# Fitting a minibinder to a Nonomuraea septum formation family protein

The surface the binder covers combines strands, short helices and loops, with both hydrophobic and charged side chains. It belongs to a septum formation family protein from Nonomuraea, possibly a single domain of it.

Target sequence: MIRPSVVAACLLDPLTACTSDSAPPSAAAPASVSASVLPSPTAVSELPAGAERYDVSELRPGDCIDPIPETYEVTVVPCAEPHMAEFATTYVLPDGPYPGADMRRLAENGCLPRMRIKDGKRDAVALLGIGPTAAGWPLNRTMYCLAISVDGEKTTGRVVK

Starting binder, 89 residues: MEFEFEYVLVLRRKKDEEDEEEEEEDEEIEALLKRLAEELGAEFDREEDDDYIYYTLTFDDFSGLLKFLKALKKNGFFARYSSFMIFDE

Structure prediction before any mutation:
């Protein structure tokens, strides 16, 4: 007798209880911007309507990202538009030596319990972590936890609470 | 010299019991994974402990990982995974 669907998966046993409700206020006081008359950067002509470029450190939970990042600068798009990923949260990696080969395990153990995914959507998402470089370690110990569709397709709408 | 951009997929399969016929199913699944990895240019590694068999696939870019997942689904398999990336500075 042959089992019809055998799926091997990464261990996903998220303890659903978040033990720390730390939402440090991002108290960025936006400077009131008096627009100077400046030539536009050339990169603006290639962005889709409603898309903006941000460093990963500027992301807020629920920001939708397309395409999949290739640098630490990402493109945020409206969540109603097709997108590859959604930013969920950050995780500060443990103090100590640069993780190296342990990076994936630490990302899984840190990100998965902290990601606030809407009820009924957890089985549809997988983790994509964006981690710090060895060169920036230990001053930068931040893992950025993104949700992507488990089947790798673009989606619309939100999955992050 | 190539950059160390790696997109890693780890598939884990629980070993149920000592079943000789289950061993044939394991070989069929493993052969499928190896064939797909070869077609997509991914590195394939197999490790085993008392409870689980682990298949680690390493891709040069995210597109290869996505194609592999689509190929698994096309063959009637669904995978759960986690991934990460670190960019050059």
């Amino acid at each position: 007798m042959i089992r019809p669907s055998v799926v091997a998966a990464c261990l996903l046993d998220p303890l659903t209880a978040c033990t720390s409700d730390s939402a440090p206020p991002s108290a960025a006081a936006p400077a009131s911007v008096s627009a100077s008359v400046l030539p536009s950067p050339t990169a603006v002509s290639e962005l889709p309507a409603g898309a903006e470029r941000y460093d990963v450190s500027e992301l807020r939970p629920g920001d939708c990202i397309d395409p999949i990042p290739e640098t630490y600068e990402v493109t945020v798009v409206p969540c109603a538009e097709p997108h590859m990923a959604e930013f969920a949260t950050t995780y500060v990696l443990p103090d100590g030596p640069y993780p190296g080969a342990d990076m994936r395990r630490l990302a899984e153990n840190g990100c998965l319990p902290r990601m606030r995914i809407k009820d009924g959507k957890r089985d549809a998402v997988a983790l994509l972590g964006i981690g710090p470089t060895a060169a920036g370690w230990p001053l930068n110990r931040t893992m950025y936890c993104l949700a992507i569709s488990v089947d790798g397709e673009k989606t619309t709408g939100r999955v992050v609470k | 010299m190539e950059f160390e951009f790696e997109y890693v997929l780890v598939l884990r399969r629980k070993k149920d019991e000592e079943d000789e016929e289950e061993e044939e199913e394991d070989e069929e699944i493993e052969a499928l994974l190896k064939r797909l990895a070869e077609e997509l240019g991914a590195e394939f590694d197999r490790e085993e402990d008392d409870d689980y068999i682990y298949y680690t696939l390493t891709f040069d870019d995210f597109s290869g990982l996505l194609k592999f997942l689509k190929a698994l689904k096309k063959n009637g398999f669904f995978a759960r995974y986690s991934s990460f990336m670190i960019f050059d500075e």

Structures and outcomes alike come from computer predictions, not measurements. Each candidate edits the parent sequence, the best binder so far, and is compared with it. The starting binder has no reliably modelled position on the target.

## Candidate 1

Problem: What does R12G, in the binder's first strand, do?

Solution: Predicted affinity is lower, and the edit is dropped. Glycine tends to destabilize strands, but neither sequence docks reliably, so contacts cannot explain the result.

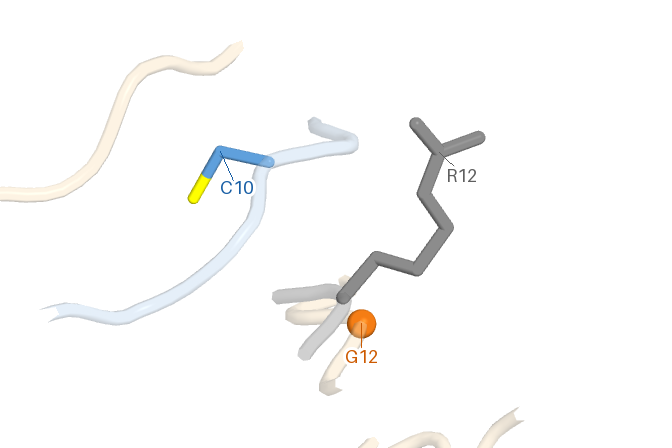
R12G near target C10, with the old side chain gray, the new one orange and the target's residues blue. Dashes in these pictures mark polar contacts in a single prediction; the text goes by what most predictions agree on, which may be fewer bonds.

## Candidate 2

Problem: How does the loop edit R80V fare?

Solution: Predicted affinity is essentially unchanged, so R80 stays. The valine finds no consistent partner on the target.

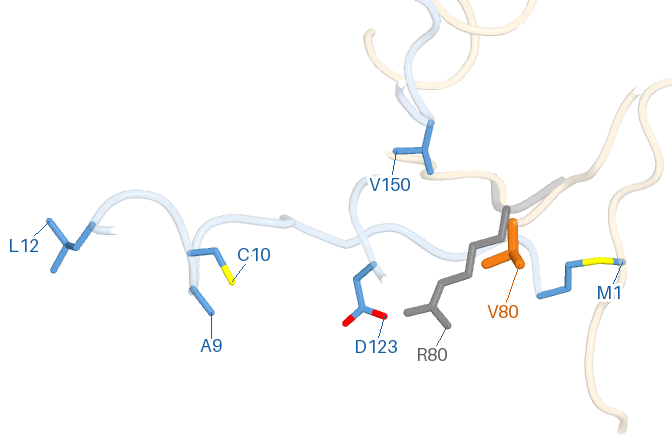
R80V with nearby target residues, including D123 and V150.

## Candidate 3

Problem: What follows from removing a loop charge with D16A?

Solution: There is no real change in predicted affinity. The binder still lacks a dependable pose, and D16 is retained.

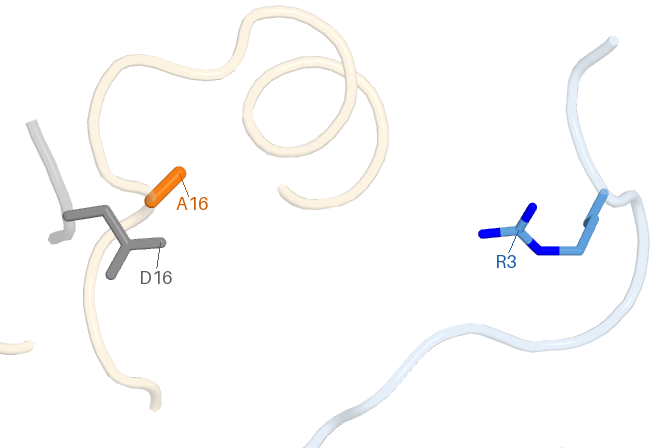
D16A near target R3.

## Candidate 4

Problem: What happens when V8E puts an acid in the first strand?

Solution: Predicted affinity holds level. Docking remains uncertain with either residue, and the parent sequence stands.

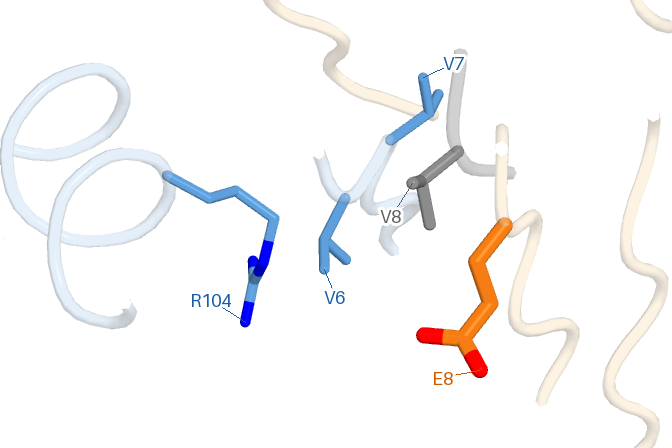
V8E near target V6, V7 and R104.

## Candidate 5

Problem: How does S83V, in the fourth strand, compare?

Solution: Predicted affinity is far higher, making this the new parent sequence. The binder now adopts a defined pose, in which V83 forms backbone-to-backbone hydrogen bonds with target L127 and G129 and rests against target L128. Valine probably helps because its branched, nonpolar side chain both favors strand geometry and suits the neighboring leucine.

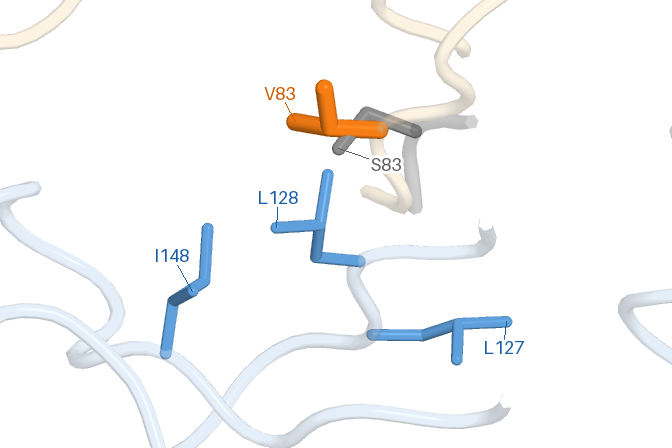
S83V with target L127, L128 and I148.

## Candidate 6

Problem: What does F84Q do one position along that strand?

Solution: Predicted affinity is much lower, so F84 stays. The ring lay against target R104, A107, E108, L127 and G129. Glutamine hydrogen-bonds to the target G129 backbone and reaches M103 and M143, but leaves A107, E108 and L127, and the binder shifts. A slim polar side chain apparently cannot replace the ring's broad packing.

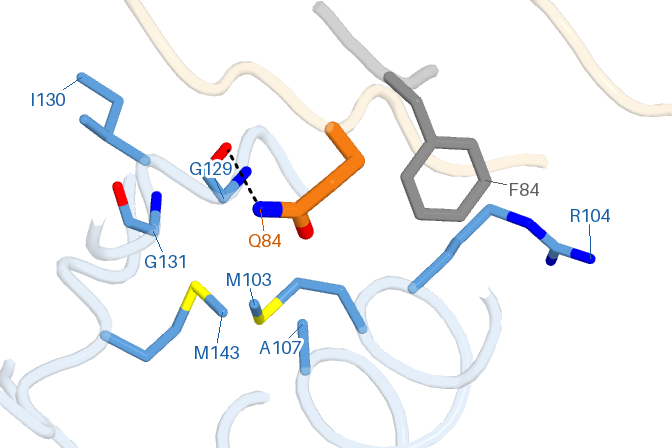
F84Q with target residues including M103, R104, A107 and G129.

## Candidate 7

Problem: What is the effect of Y81F, which removes a hydroxyl from a loop?

Solution: The edit leaves predicted affinity far lower and is discarded. Both rings touch target A126 and V150, but only tyrosine hydrogen-bonds to the backbone of target S149 and V150. Those bonds may matter in this particular parent sequence.

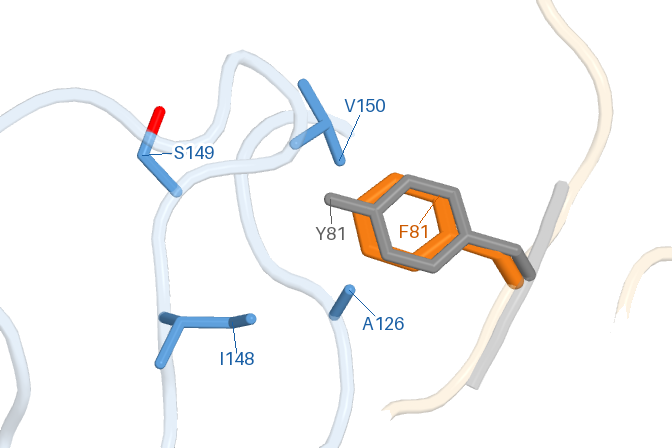
Y81F with target A126, I148, S149 and V150.

## Candidate 8

Problem: What comes of V8Q+E89H, in the first strand and at the C-terminus?

Solution: Predicted affinity stays about the same, and neither edit is kept. Binder position 8 trades packing against target R104 for a hydrogen bond to it, while position 89 loses its faint contact with target T133, A134 and A135. Binder E47 gains a salt bridge to target R104, and binder F5 leaves target T71. These changes may offset one another.

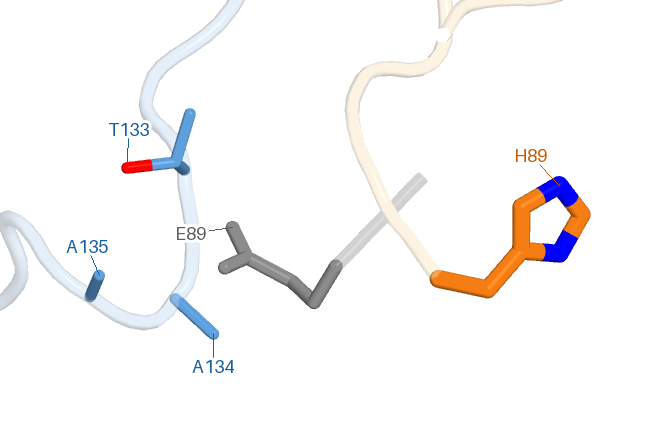
E89H with target T133, A134 and A135.

## Candidate 9

Problem: How does L66N+V83E, in the second helix and fourth strand, turn out?

Solution: Predicted affinity is far lower, and the pair is rejected. Binder L66 had touched target G152, and V83 had paired with the target strand; now no reliable pose remains. A charge beside target L128 is plausibly costly, but either edit could be responsible.

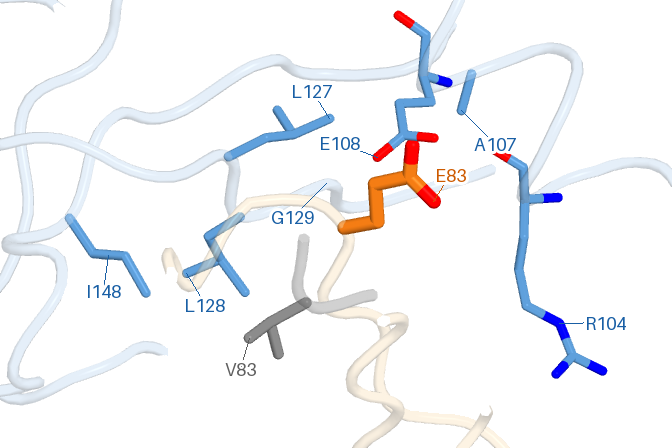
V83E laid onto the parent sequence's pose, with target residues including L127, L128, G129 and I148.

## Candidate 10

Problem: What does F87M do toward the end of the fourth strand?

Solution: Predicted affinity is higher, and the edit joins the parent sequence. Both side chains lean on target T133, so the contacts offer no clear reason. Flexible methionine may simply fit more easily than a rigid ring.

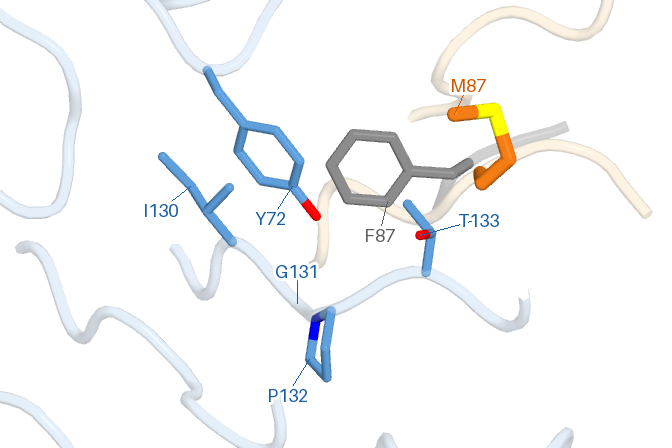
F87M with target residues including Y72, I130 and T133.

## Candidate 11

Problem: How does L69H, in the second helix, fare?

Solution: Predicted affinity is sharply lower, so the edit is dropped. Leucine grazed target V150, D151 and G152, whereas histidine grazes only V150. Elsewhere, binder F5 leaves target T71 and Y72, and binder Y7 loses its hydrogen bond to the target P69 backbone. The polar ring may disturb how the whole binder sits.

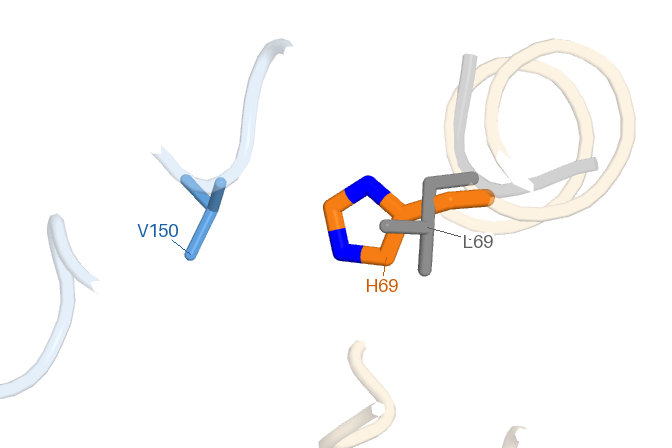
L69H beside target V150.

## Candidate 12

Problem: What results from L69M+M85L, in the second helix and fourth strand?

Solution: Predicted affinity is higher, and both edits are carried forward. Binder M69 now packs properly against target G152. Binder L85 keeps the backbone bonds to target G129 and G131 and the contacts with P69 and I130, while giving up E70 and L128. Binder K70 gains a salt bridge to target E153, and binder Y81 stops packing against target A126 and V150. The fit may be better overall, but neither edit can be credited alone.

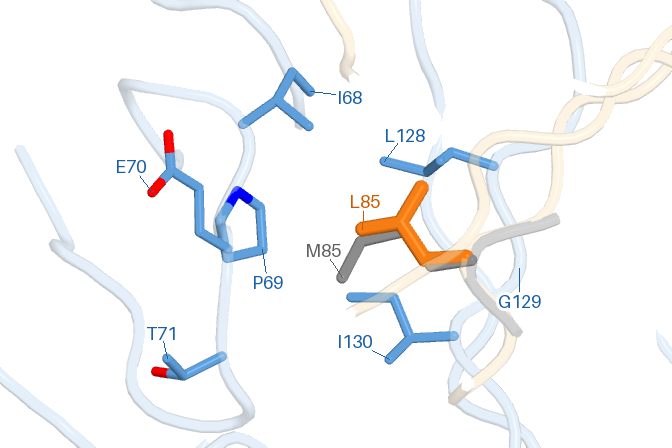
M85L with target residues including P69, E70, L128 and I130.

## Candidate 13

Problem: What changes with the loop edit F78K?

Solution: Predicted affinity hardly moves, and F78 is retained. Neither side chain contacts the target consistently, which probably explains the tolerance.

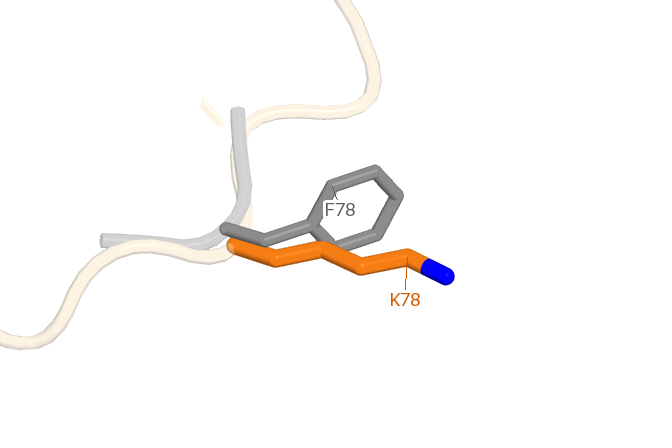
F78K, with no target residue close enough to draw.

## Candidate 14

Problem: How does Y81I, in the loop before the fourth strand, compare?

Solution: Predicted affinity is similar, so Y81 stays. Isoleucine exchanges the hydrogen bond to the target V150 backbone for packing against target A126, and binder R80 loses its links to target R122 and D123. Given Y81F, this shows that the hydroxyl is not always needed. The different parent sequence or isoleucine's shape may account for the contrast.

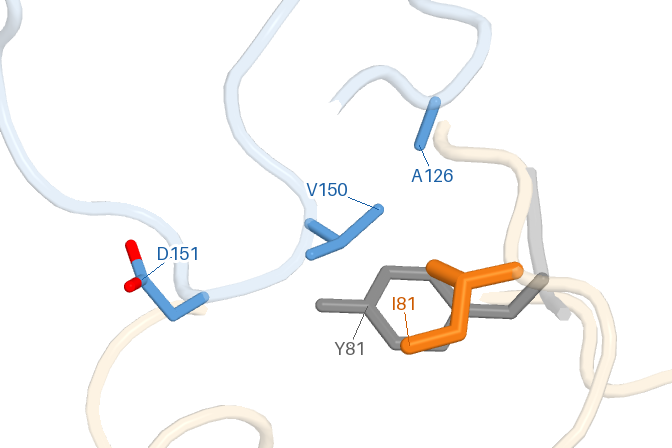
Y81I with target A126, V150 and D151.

## Candidate 15

Problem: What does I86F do in the fourth strand?

Solution: Predicted affinity is lower, and the parent sequence stands. Isoleucine only brushed target Y98, M103 and G131, whereas phenylalanine presses against M103, R104 and G131. However, binder F5 loses target P69, T71 and Y72. The extra bulk seems to gain local contact at the expense of another patch.

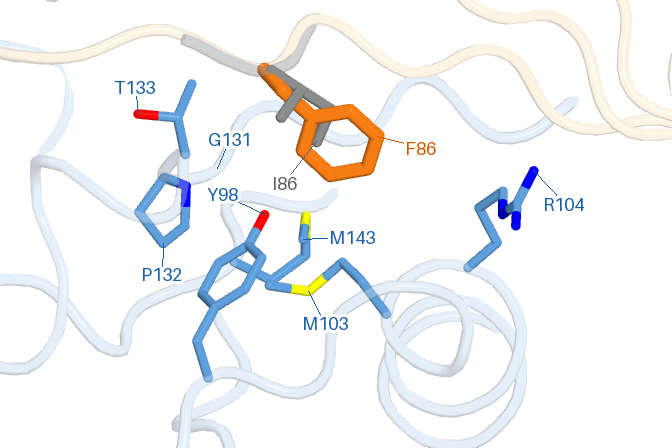
I86F with target residues including Y98, M103, R104 and G131.

## Candidate 16

Problem: What happens when M69R adds a charge to the second helix?

Solution: Predicted affinity is much lower, so M69 stays. Arginine forms a salt bridge with target D151 and hydrogen bonds to the V150 and D151 backbone. Yet methionine's packing on target G152 disappears, as does the bridge from binder K70 to target E153. Together with L69H, this suggests that the position prefers a nonpolar side chain.

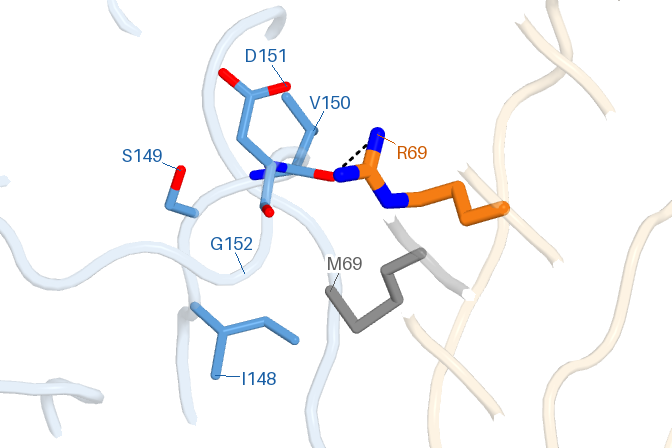
M69R with target residues including V150, D151 and G152.

## Candidate 17

Problem: What does reversing a charge in the second helix with K74E do?

Solution: Predicted affinity is about equal, and the edit is not kept. Neither residue holds a contact with the target, so the charge probably matters little here.

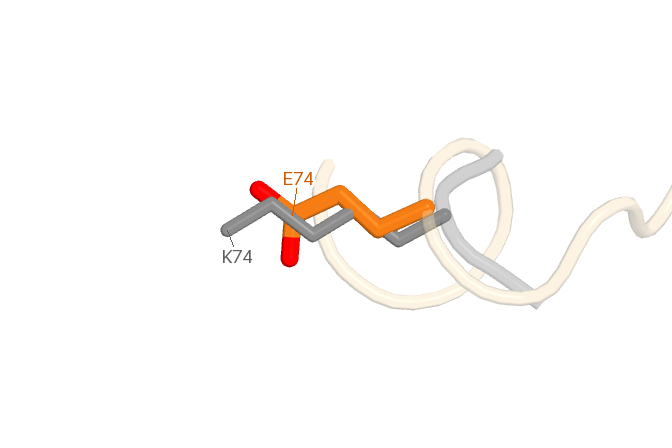
K74E, with no target residue close enough to draw.

## What this target wants from a binder

The best design is candidate 12, carrying L69M+S83V+M85L+F87M. Its predicted affinity is far higher than the starting binder's, and its interface is modelled with confidence.

Final sequence: MEFEFEYVLVLRRKKDEEDEEEEEEDEEIEALLKRLAEELGAEFDREEDDDYIYYTLTFDDFSGLLKFMKALKKNGFFARYSVFLIMDE

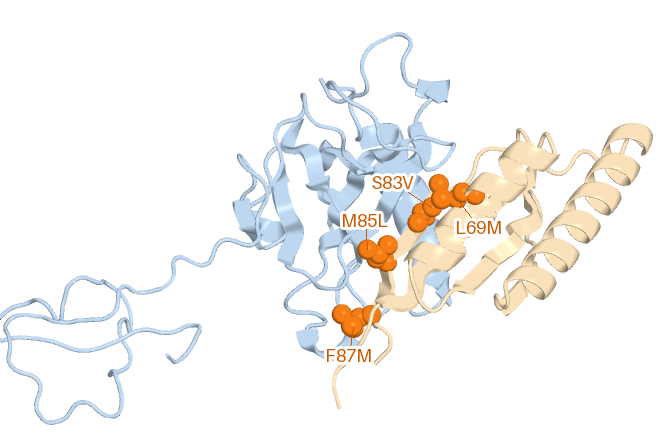
The final complex, with the target pale blue, the binder pale orange and the side chains that differ from the start as orange spheres.

Above all, the predictions favor a binder strand that pairs with the backbone of target L127, G129 and G131. Along it, they favor valine at 83 against target L128 and I148, an aromatic ring at 84 across target R104, A107 and L127, leucine or a similar nonpolar residue at 85 against target P69 and I130, and methionine at 87 against target Y72 and T133.

Beside that strand, binder F5 covers target P69 through Y72, and nonpolar L66 and M69 meet target G152. Tyrosine at binder position 81 bonds to the target V150 backbone, although isoleucine is tolerated in the final design. Salt bridges join binder R12, E47, K70, K73 and R80 to target E108, R105, E153, D151 and D123, respectively, but their individual value in this pose is untested.

The predictions argue against histidine or arginine at binder position 69, glutamine at 84, phenylalanine at 81 or 86, and the pair L66N+V83E. They give no reason to change 74 or 78, and they favor a new contact only when the rest of the interface holds up.